Nanobody variants against a cyanobacterial TIGR03792 family protein

The starting design, a 120-residue nanobody, sat across a strand and a neighbouring helical surface of its target, a cyanobacterial protein of the TIGR03792 family. Nothing was measured at the bench: all structures and effects on binding were computed.

Target: MTVVWASTPVNAEATRNPQPSMVIEWLKFRVEPAQRDRYLAVDDEIWTSALESYPGFLDKTTWLDPNHDDEVIFVIAWATREQWKAIPEADLEQINQRFDAALGFDYEMLESREFNVPAK

Starting nanobody: QVQLVESGGGMVQPGGSLRLSCAASGFTSRNYFMSWVRRAPGKGPEWVSDIIYSTDQTWYADSVKGRFTISRDNAKNTLYLQMNSLKPEDTALYYCARSLQPGTVPAAHWGQGTQVTVSS

Structure prediction before any mutation:
């Protein structure tokens, strides 16, 4: 695999460049252990269902750390960072309001990260 | 219901320091970022910094990294921006805001702003 950066023209080439890398949105939340199953159910019903309708959404998986029964990790794959960031903030606010209203108990965000996944 | 009130702006010479404060109230969940956004004369809004409400994870725009420090005091529901080594290009109306994504200009939940003027 060869990457040529300094002098490569922006015009189309005889060989195509690799696809842009997928981006992972990685989120960690704290949720009371007794409420974690309900949290996951409401999240799937409202957040996952809403995100599935946006261009670039690929997949969402949940990780549970067996050493931290009050934590939830969401791993969300986006086809491009541009498509992920193109979701209107107002839409995110509306989805969040629906989620919080349906959930009915406190939870908090602990960490938010993003990762490039190099093309293979 | 959400109220954000900025203070601490003023006039300062290049190289000087200021500390901005934002009193926040009316939030119903802890799944968000607190942000500083600025609007320079004749320009659109520019994201400056984020902090997760409940942890110490922070983000900074490249133009302020190393000079500005975002922090918060949960007991006082107050967000801070310590601005050091100020430059004339830091002159702007500074807003605090609540956002659901880091590194973006929020759509809603802004304060009225506090003016920072850096001039000799």
């Amino acid at each position: 695999m060869t990457v040529v950066w300094a002098s490569t023209p922006v015009n189309a080439e005889a060989t195509r460049n690799p696809q842009p890398s997928m981006v992972i949105e990685w989120l960690k939340f704290r949720v009371e252990p007794a409420q974690r199953d309900r949290y996951l159910a409401v999240d799937d019903e409202i957040w996952t269902s809403a995100l599935e309708s946006y261009p670039g959404f690929l997949d969402k998986t949940t990780w549970l750390d067996p050493n931290h029964d009050d934590e939830v990790i969401f791993v969300i794959a986006w086809a491009t960072r541009e498509q992920w960031k193109a979701i209107p903030e107002a839409d995110l606010e509306q989805i969040n309001q629906r989620f919080d209203a349906a959930l009915g108990f406190d939870y908090e965000m602990l960490e938010s990260r993003e990762f490039n996944v190099p093309a293979k | 219901q959400v109220q954000l009130v900025e203070s601490g702006g003023g006039m300062v010479q290049p190289g000087g320091s200021l500390r901005l404060s934002c009193a926040a109230s009316g939030f119903t969940s802890r799944n968000y970022f607190m942000s500083w956004v600025r609007r320079a004369p004749g320009k659109g809004p520019e994201w400056v910094s984020d902090i997760i409400y409940s942890t110490d994870q922070t983000w900074y725009a490249d133009s302020v990294k190393g000079r500005f420090t975002i922090s918060r005091d949960n007991a006082k529901n107050t967000l801070y921006l310590q601005m050091n080594s100020l430059k004339p290009e830091d002159t702007a109306l500074y807003y605090c805001a609540r956002s659901l994504q880091p590194g973006t200009v929020p759509a809603a939940h802004w304060g009225q702003g506090t003016q920072v003027t850096v001039s000799s």

Numbering runs sequentially along each chain, without an antibody scheme. The binder's CDR1 and CDR2 lined the target strand from Glu108 to Ser112, with binder Arg30 pairing backbone to backbone with target Met109, and binder Phe33, Ile52 and Trp59 packed alongside. CDR3 covered the helical surface, where binder Arg98 formed a salt bridge with target Glu93 and binder Leu100 lay against target Leu92, Glu93 and Asn96. Each mutant was built on the running best, initially this design, and only improvements were carried forward.

Mutant 1. S99K in CDR3 left predicted binding about the same. Lysine, like serine, only grazed target Glu89, so the added charge found no salt bridge. Binder Tyr32 gained a hydrogen bond to target Asn96, without evident benefit.

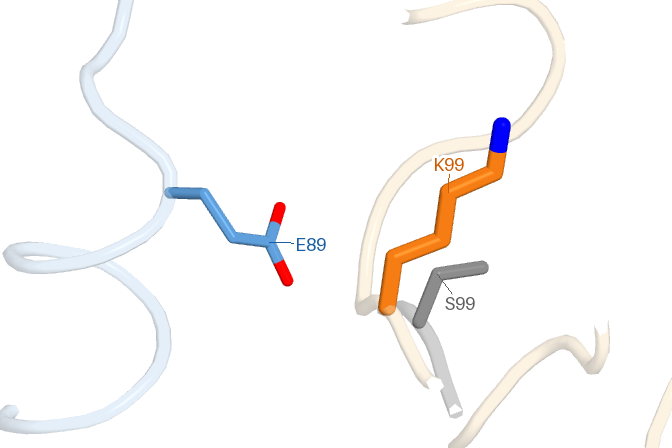
S99K beside target Glu89, with the old side chain gray, the new one orange and the target's residues blue. Throughout, dashed lines are the polar contacts of just the one model drawn; a bond that most other predictions lack is treated as absent in the text.

Mutant 2. S54D in CDR2 was expected to hurt. Serine had hydrogen-bonded to target Glu108 and the Met109 backbone. Aspartate lost both bonds and put a negative charge beside that glutamate, probably repelling it. Binder Arg30 and Asn31 also lost hydrogen bonds.

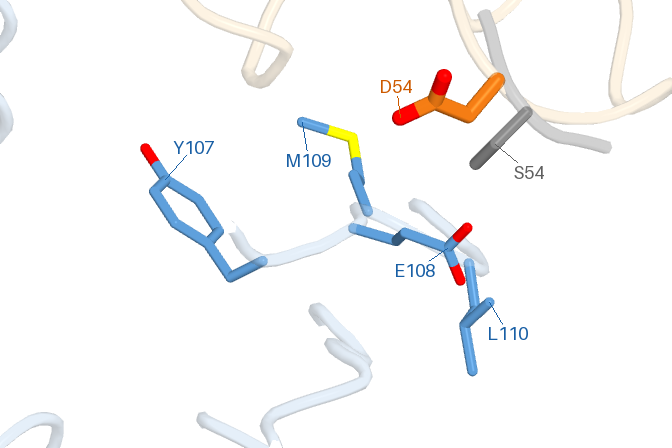
S54D with target Tyr107, Glu108, Met109 and Leu110.

Mutant 3. With A107K in CDR3, predicted binding was weaker. Alanine's packing against target Glu89 gave way to a hydrogen bond from the binder backbone, and lysine formed no salt bridge. The lost packing may have outweighed the new hydrogen bonds, including those from binder Tyr32.

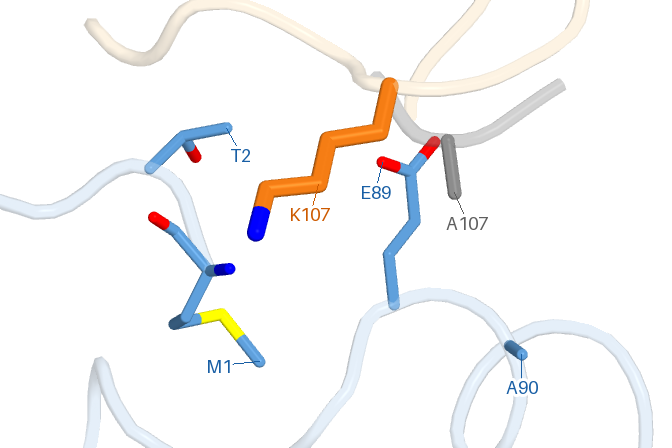
A107K with target Met1, Thr2, Glu89 and Ala90.

Mutant 4. S54N in CDR2 and T104N in CDR3 were together predicted to be harmless. Binder Asn54 kept a hydrogen bond to target Glu108 but lost the packing there and the bond to the Met109 backbone. Binder Asn104 hydrogen-bonded to target Glu89, which threonine had only brushed. Loss and gain may have cancelled.

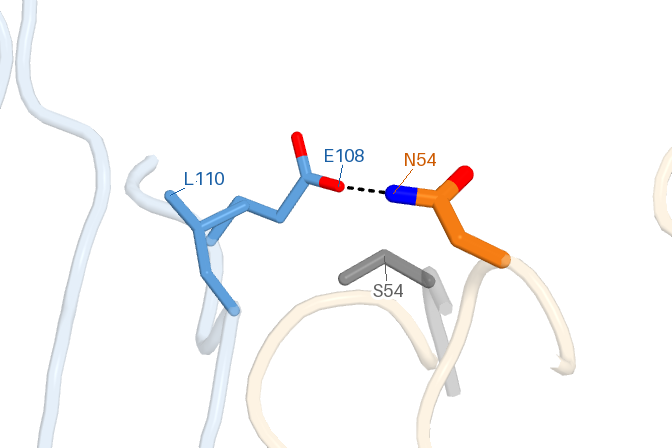
S54N near target Glu108 and Leu110, with the old binder laid onto the new pose.

Mutant 5. S29H in CDR1 with L100K in CDR3 made the nanobody less likely to bind, by the model. Histidine dropped serine's hydrogen bond to target Asp100. Lysine bonded to target Asn96 but gave up leucine's contacts with Glu89, Leu92 and Glu93. Lost hydrophobic packing is a plausible cause, though neither substitution was tried alone.

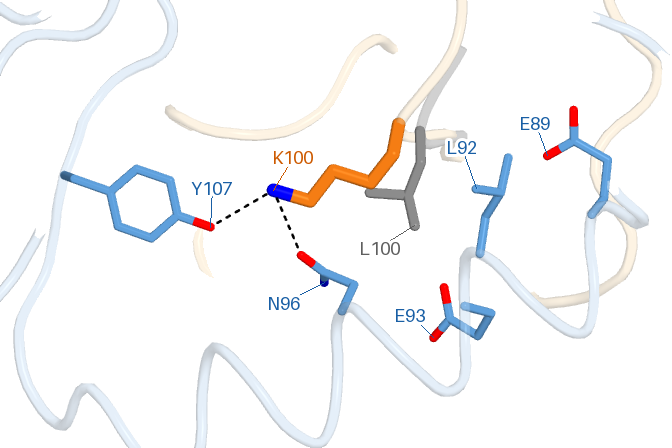
L100K with target Glu89, Leu92, Glu93 and Asn96.

Mutant 6. R30K in CDR1 made little predicted difference. Lysine preserved both the packing against target Glu108 and the backbone pairing with Met109, neither of which apparently required arginine. Binder Ser29 lost its hydrogen bond to target Asp100, suggesting that bond mattered little.

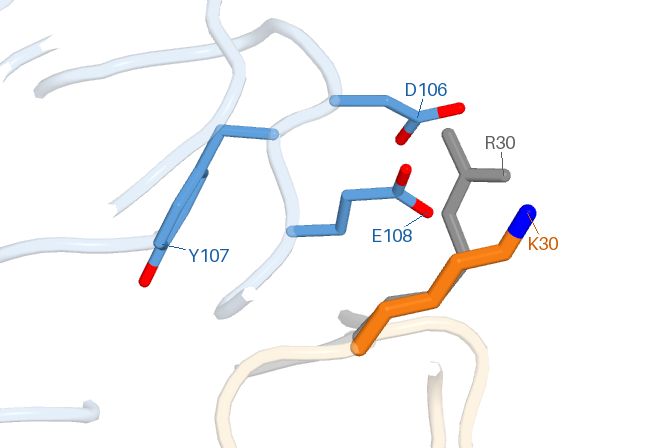
R30K with target Asp106, Tyr107 and Glu108.

Mutant 7. Q57T in CDR2 was predicted to be harmful. Glutamine had hydrogen-bonded to the backbone of target Ser112, whereas threonine, probably too short to reach, made no lasting contact.

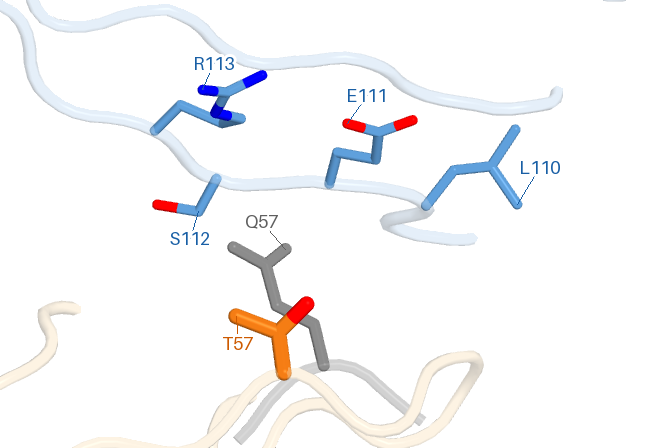
Q57T beside the target strand from Leu110 to Arg113.

Mutant 8. Pairing I52L with Q57E in CDR2 weakened predicted binding. Leucine kept isoleucine's contacts with target Met109 and Glu111 and added Leu110, but glutamate lost the bond to the target's Ser112 backbone. Glutamate lacks glutamine's amide donor, which would fit the previous result, although the leucine may also have contributed.

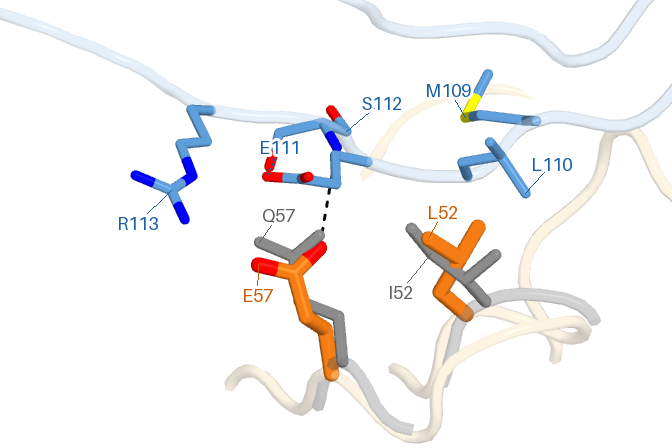
I52L and Q57E along the target strand from Met109 to Arg113.

Mutant 9. S54R was expected to hurt. Arginine formed a salt bridge with target Glu108 but lost serine's bond to the Met109 backbone. With both charges disfavored and asparagine tolerated in a pair, this position seemed to suit a compact, neutral polar residue.

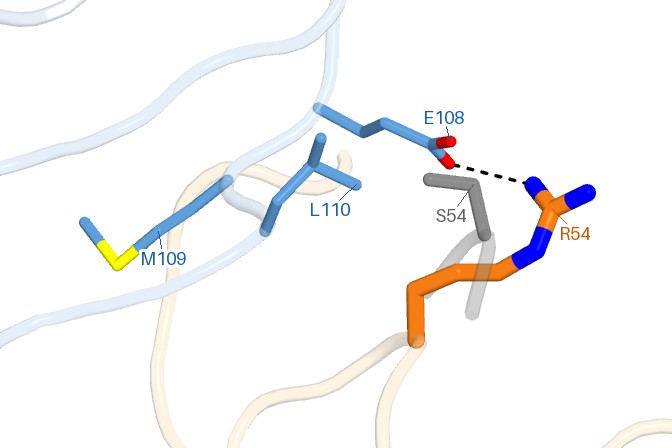
S54R with target Glu108, Met109 and Leu110.

Mutant 10. With R98Y and L100D in CDR3, predicted binding was far weaker. The model could not place the nanobody reliably, so no new contacts could be read. Presumably it was costly to remove the salt bridge to target Glu93 while also replacing a packed leucine with a carboxylate beside an acidic helix.

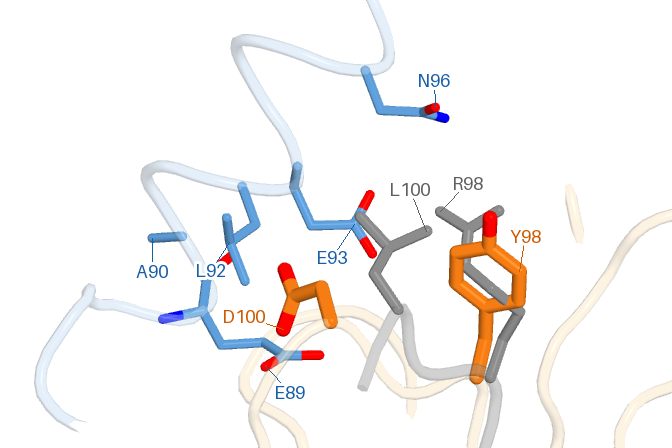
R98Y and L100D laid onto the earlier design's pose, near target Glu89, Leu92, Glu93 and Asn96.

Mutant 11. N31V in CDR1 and P102R in CDR3 were together expected to help, and this mutant became the running best. Valine exchanged asparagine's hydrogen bonds to target Asn96 and Tyr107 for packing against target Phe29, Tyr107 and Glu108. Binder Arg102 kept its backbone bond to target Lys85 and added a hydrogen bond to Ser112 and a salt bridge with Glu114. Either the nonpolar fit against aromatic rings or arginine's long reach could explain the gain.

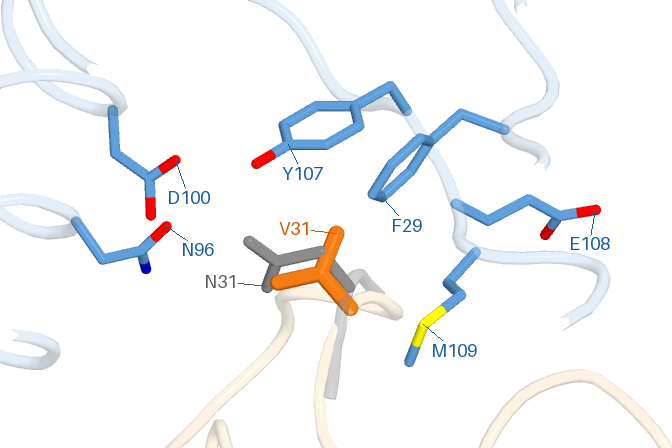
N31V with target Phe29, Asn96, Tyr107 and Glu108.

Mutant 12. Y32F in CDR1 was predicted to be harmless. Removing the hydroxyl cost a hydrogen bond to target Asn96, and the pose shifted. Binder Arg30 lost its backbone pairing with target Met109 while binder Val31 gained packing on that residue, perhaps compensating.

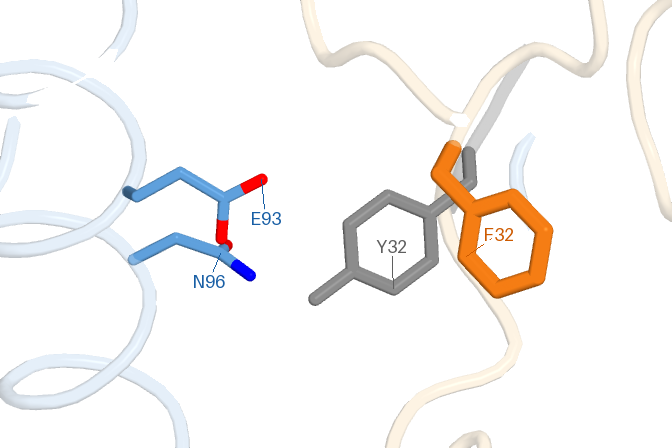
Y32F with target Glu93 and Asn96.

Mutant 13. After A107D in CDR3, predicted binding was essentially unchanged. Aspartate rested against target Glu89, which alanine by now only skimmed. Since lysine had fared worse here in the starting design, simple charge matching did not explain this position.

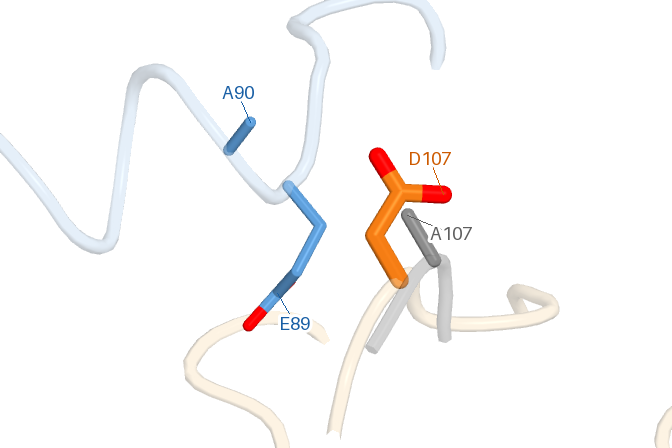
A107D with target Glu89 and Ala90.

Mutant 14. F33V in CDR1 with R102E in CDR3 was predicted to be very harmful. Valine hardly reached target Met109, where phenylalanine had covered both Met109 and Ser112. Glutamate kept a hydrogen bond to target Ser112 but lost the Glu114 salt bridge and the bond to Lys85. Lost packing and charge reversal may both have contributed.

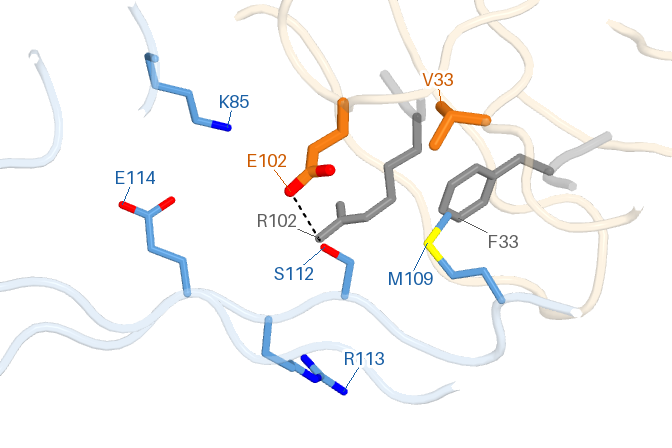
F33V and R102E with target Lys85, Met109, Ser112 and Glu114.

Mutant 15. R98G made the nanobody far less likely to bind, by the model. Glycine removed the side chain that had paired with target Glu93, and again no trustworthy pose emerged. This single substitution pointed to binder Arg98 as an anchor, though glycine may also have loosened CDR3.

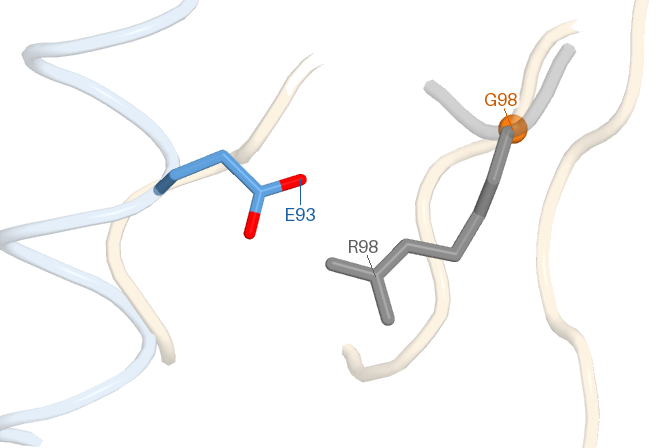
R98G laid onto the earlier design's pose, beside target Glu93.

Mutant 16. P106N in CDR3 strengthened predicted binding and was carried forward. Proline had made no stable contact, and asparagine only brushed target Glu89. Binder Gln101 gained a hydrogen bond to the backbone of target Ile87, but binder Arg102 lost its bonds to target Ser112 and Glu114 and approached the target's like-charged Arg81. These contacts did not clearly explain the gain; removing proline may have let the loop settle differently.

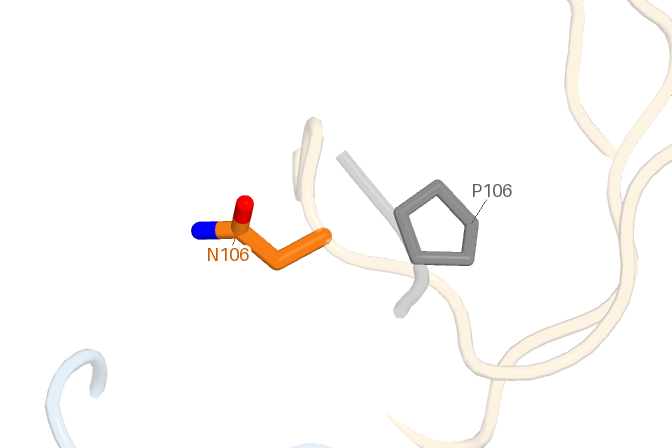
P106N, with no target residue close enough to be drawn.

Mutant 17. Y32D was expected to hurt. Tyrosine had lightly touched target Glu93, Asn96 and Met109, and aspartate held no steady contact. As phenylalanine had been tolerated, the likely cost was losing the ring or bringing negative charge toward target Glu93.

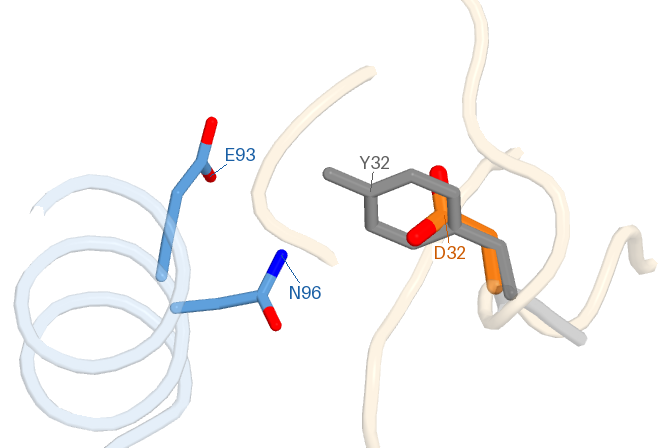
Y32D with target Glu93 and Asn96.

Mutant 18. T55G in CDR2 was predicted to be helpful and was kept. Glycine gave up threonine's packing on target Leu110 and its hydrogen bond to that residue's backbone. Elsewhere, binder Val31 gained contact with target Met109, binder Tyr32 packed against and hydrogen-bonded to target Glu93, and binder Arg102 no longer lay close to target Arg81. The benefit was probably indirect, with a more flexible turn letting the other loops seat better.

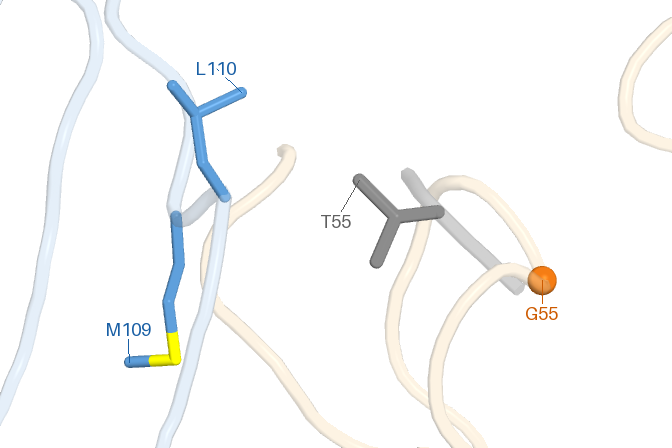
T55G with target Met109 and Leu110.

The best design overall was mutant 18, carrying N31V, T55G, P102R and P106N. Its predicted binding was far stronger than the starting design's, and its interface was modelled with confidence, with binder Arg102 again reaching target Ser112 and Glu114.

Final nanobody: QVQLVESGGGMVQPGGSLRLSCAASGFTSRVYFMSWVRRAPGKGPEWVSDIIYSGDQTWYADSVKGRFTISRDNAKNTLYLQMNSLKPEDTALYYCARSLQRGTVNAAHWGQGTQVTVSS

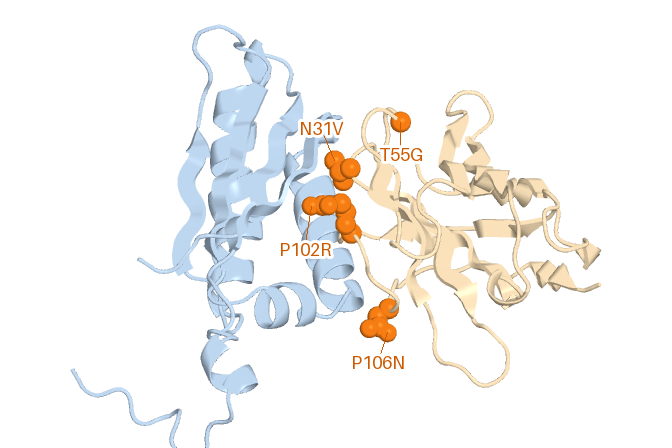
The whole final complex, with the target pale blue, the binder pale orange and the side chains that differ from the start as orange spheres.

On the target's helical surface, the predictions favor a binder with arginine at 98 to pair with Glu93 and leucine at 100 to cover Leu92, supported by an aromatic ring at 32. Along the target strand, they favor backbone pairing from binder position 30, where arginine or lysine served, a compact neutral polar residue at 54, and glutamine at 57 to reach the target's Ser112 backbone. Binder Val31 against the aromatic patch, Phe33 over target Met109 and Arg102 toward target Glu114 are also favored, though each was tested only in a pair. Glycine at binder position 55 and asparagine at 106 appear to help through loop shape. The predictions argue against removing binder Arg98, placing either charge at 54, shortening 57, putting aspartate at 32, or adding a positive charge merely because a target glutamate lies nearby.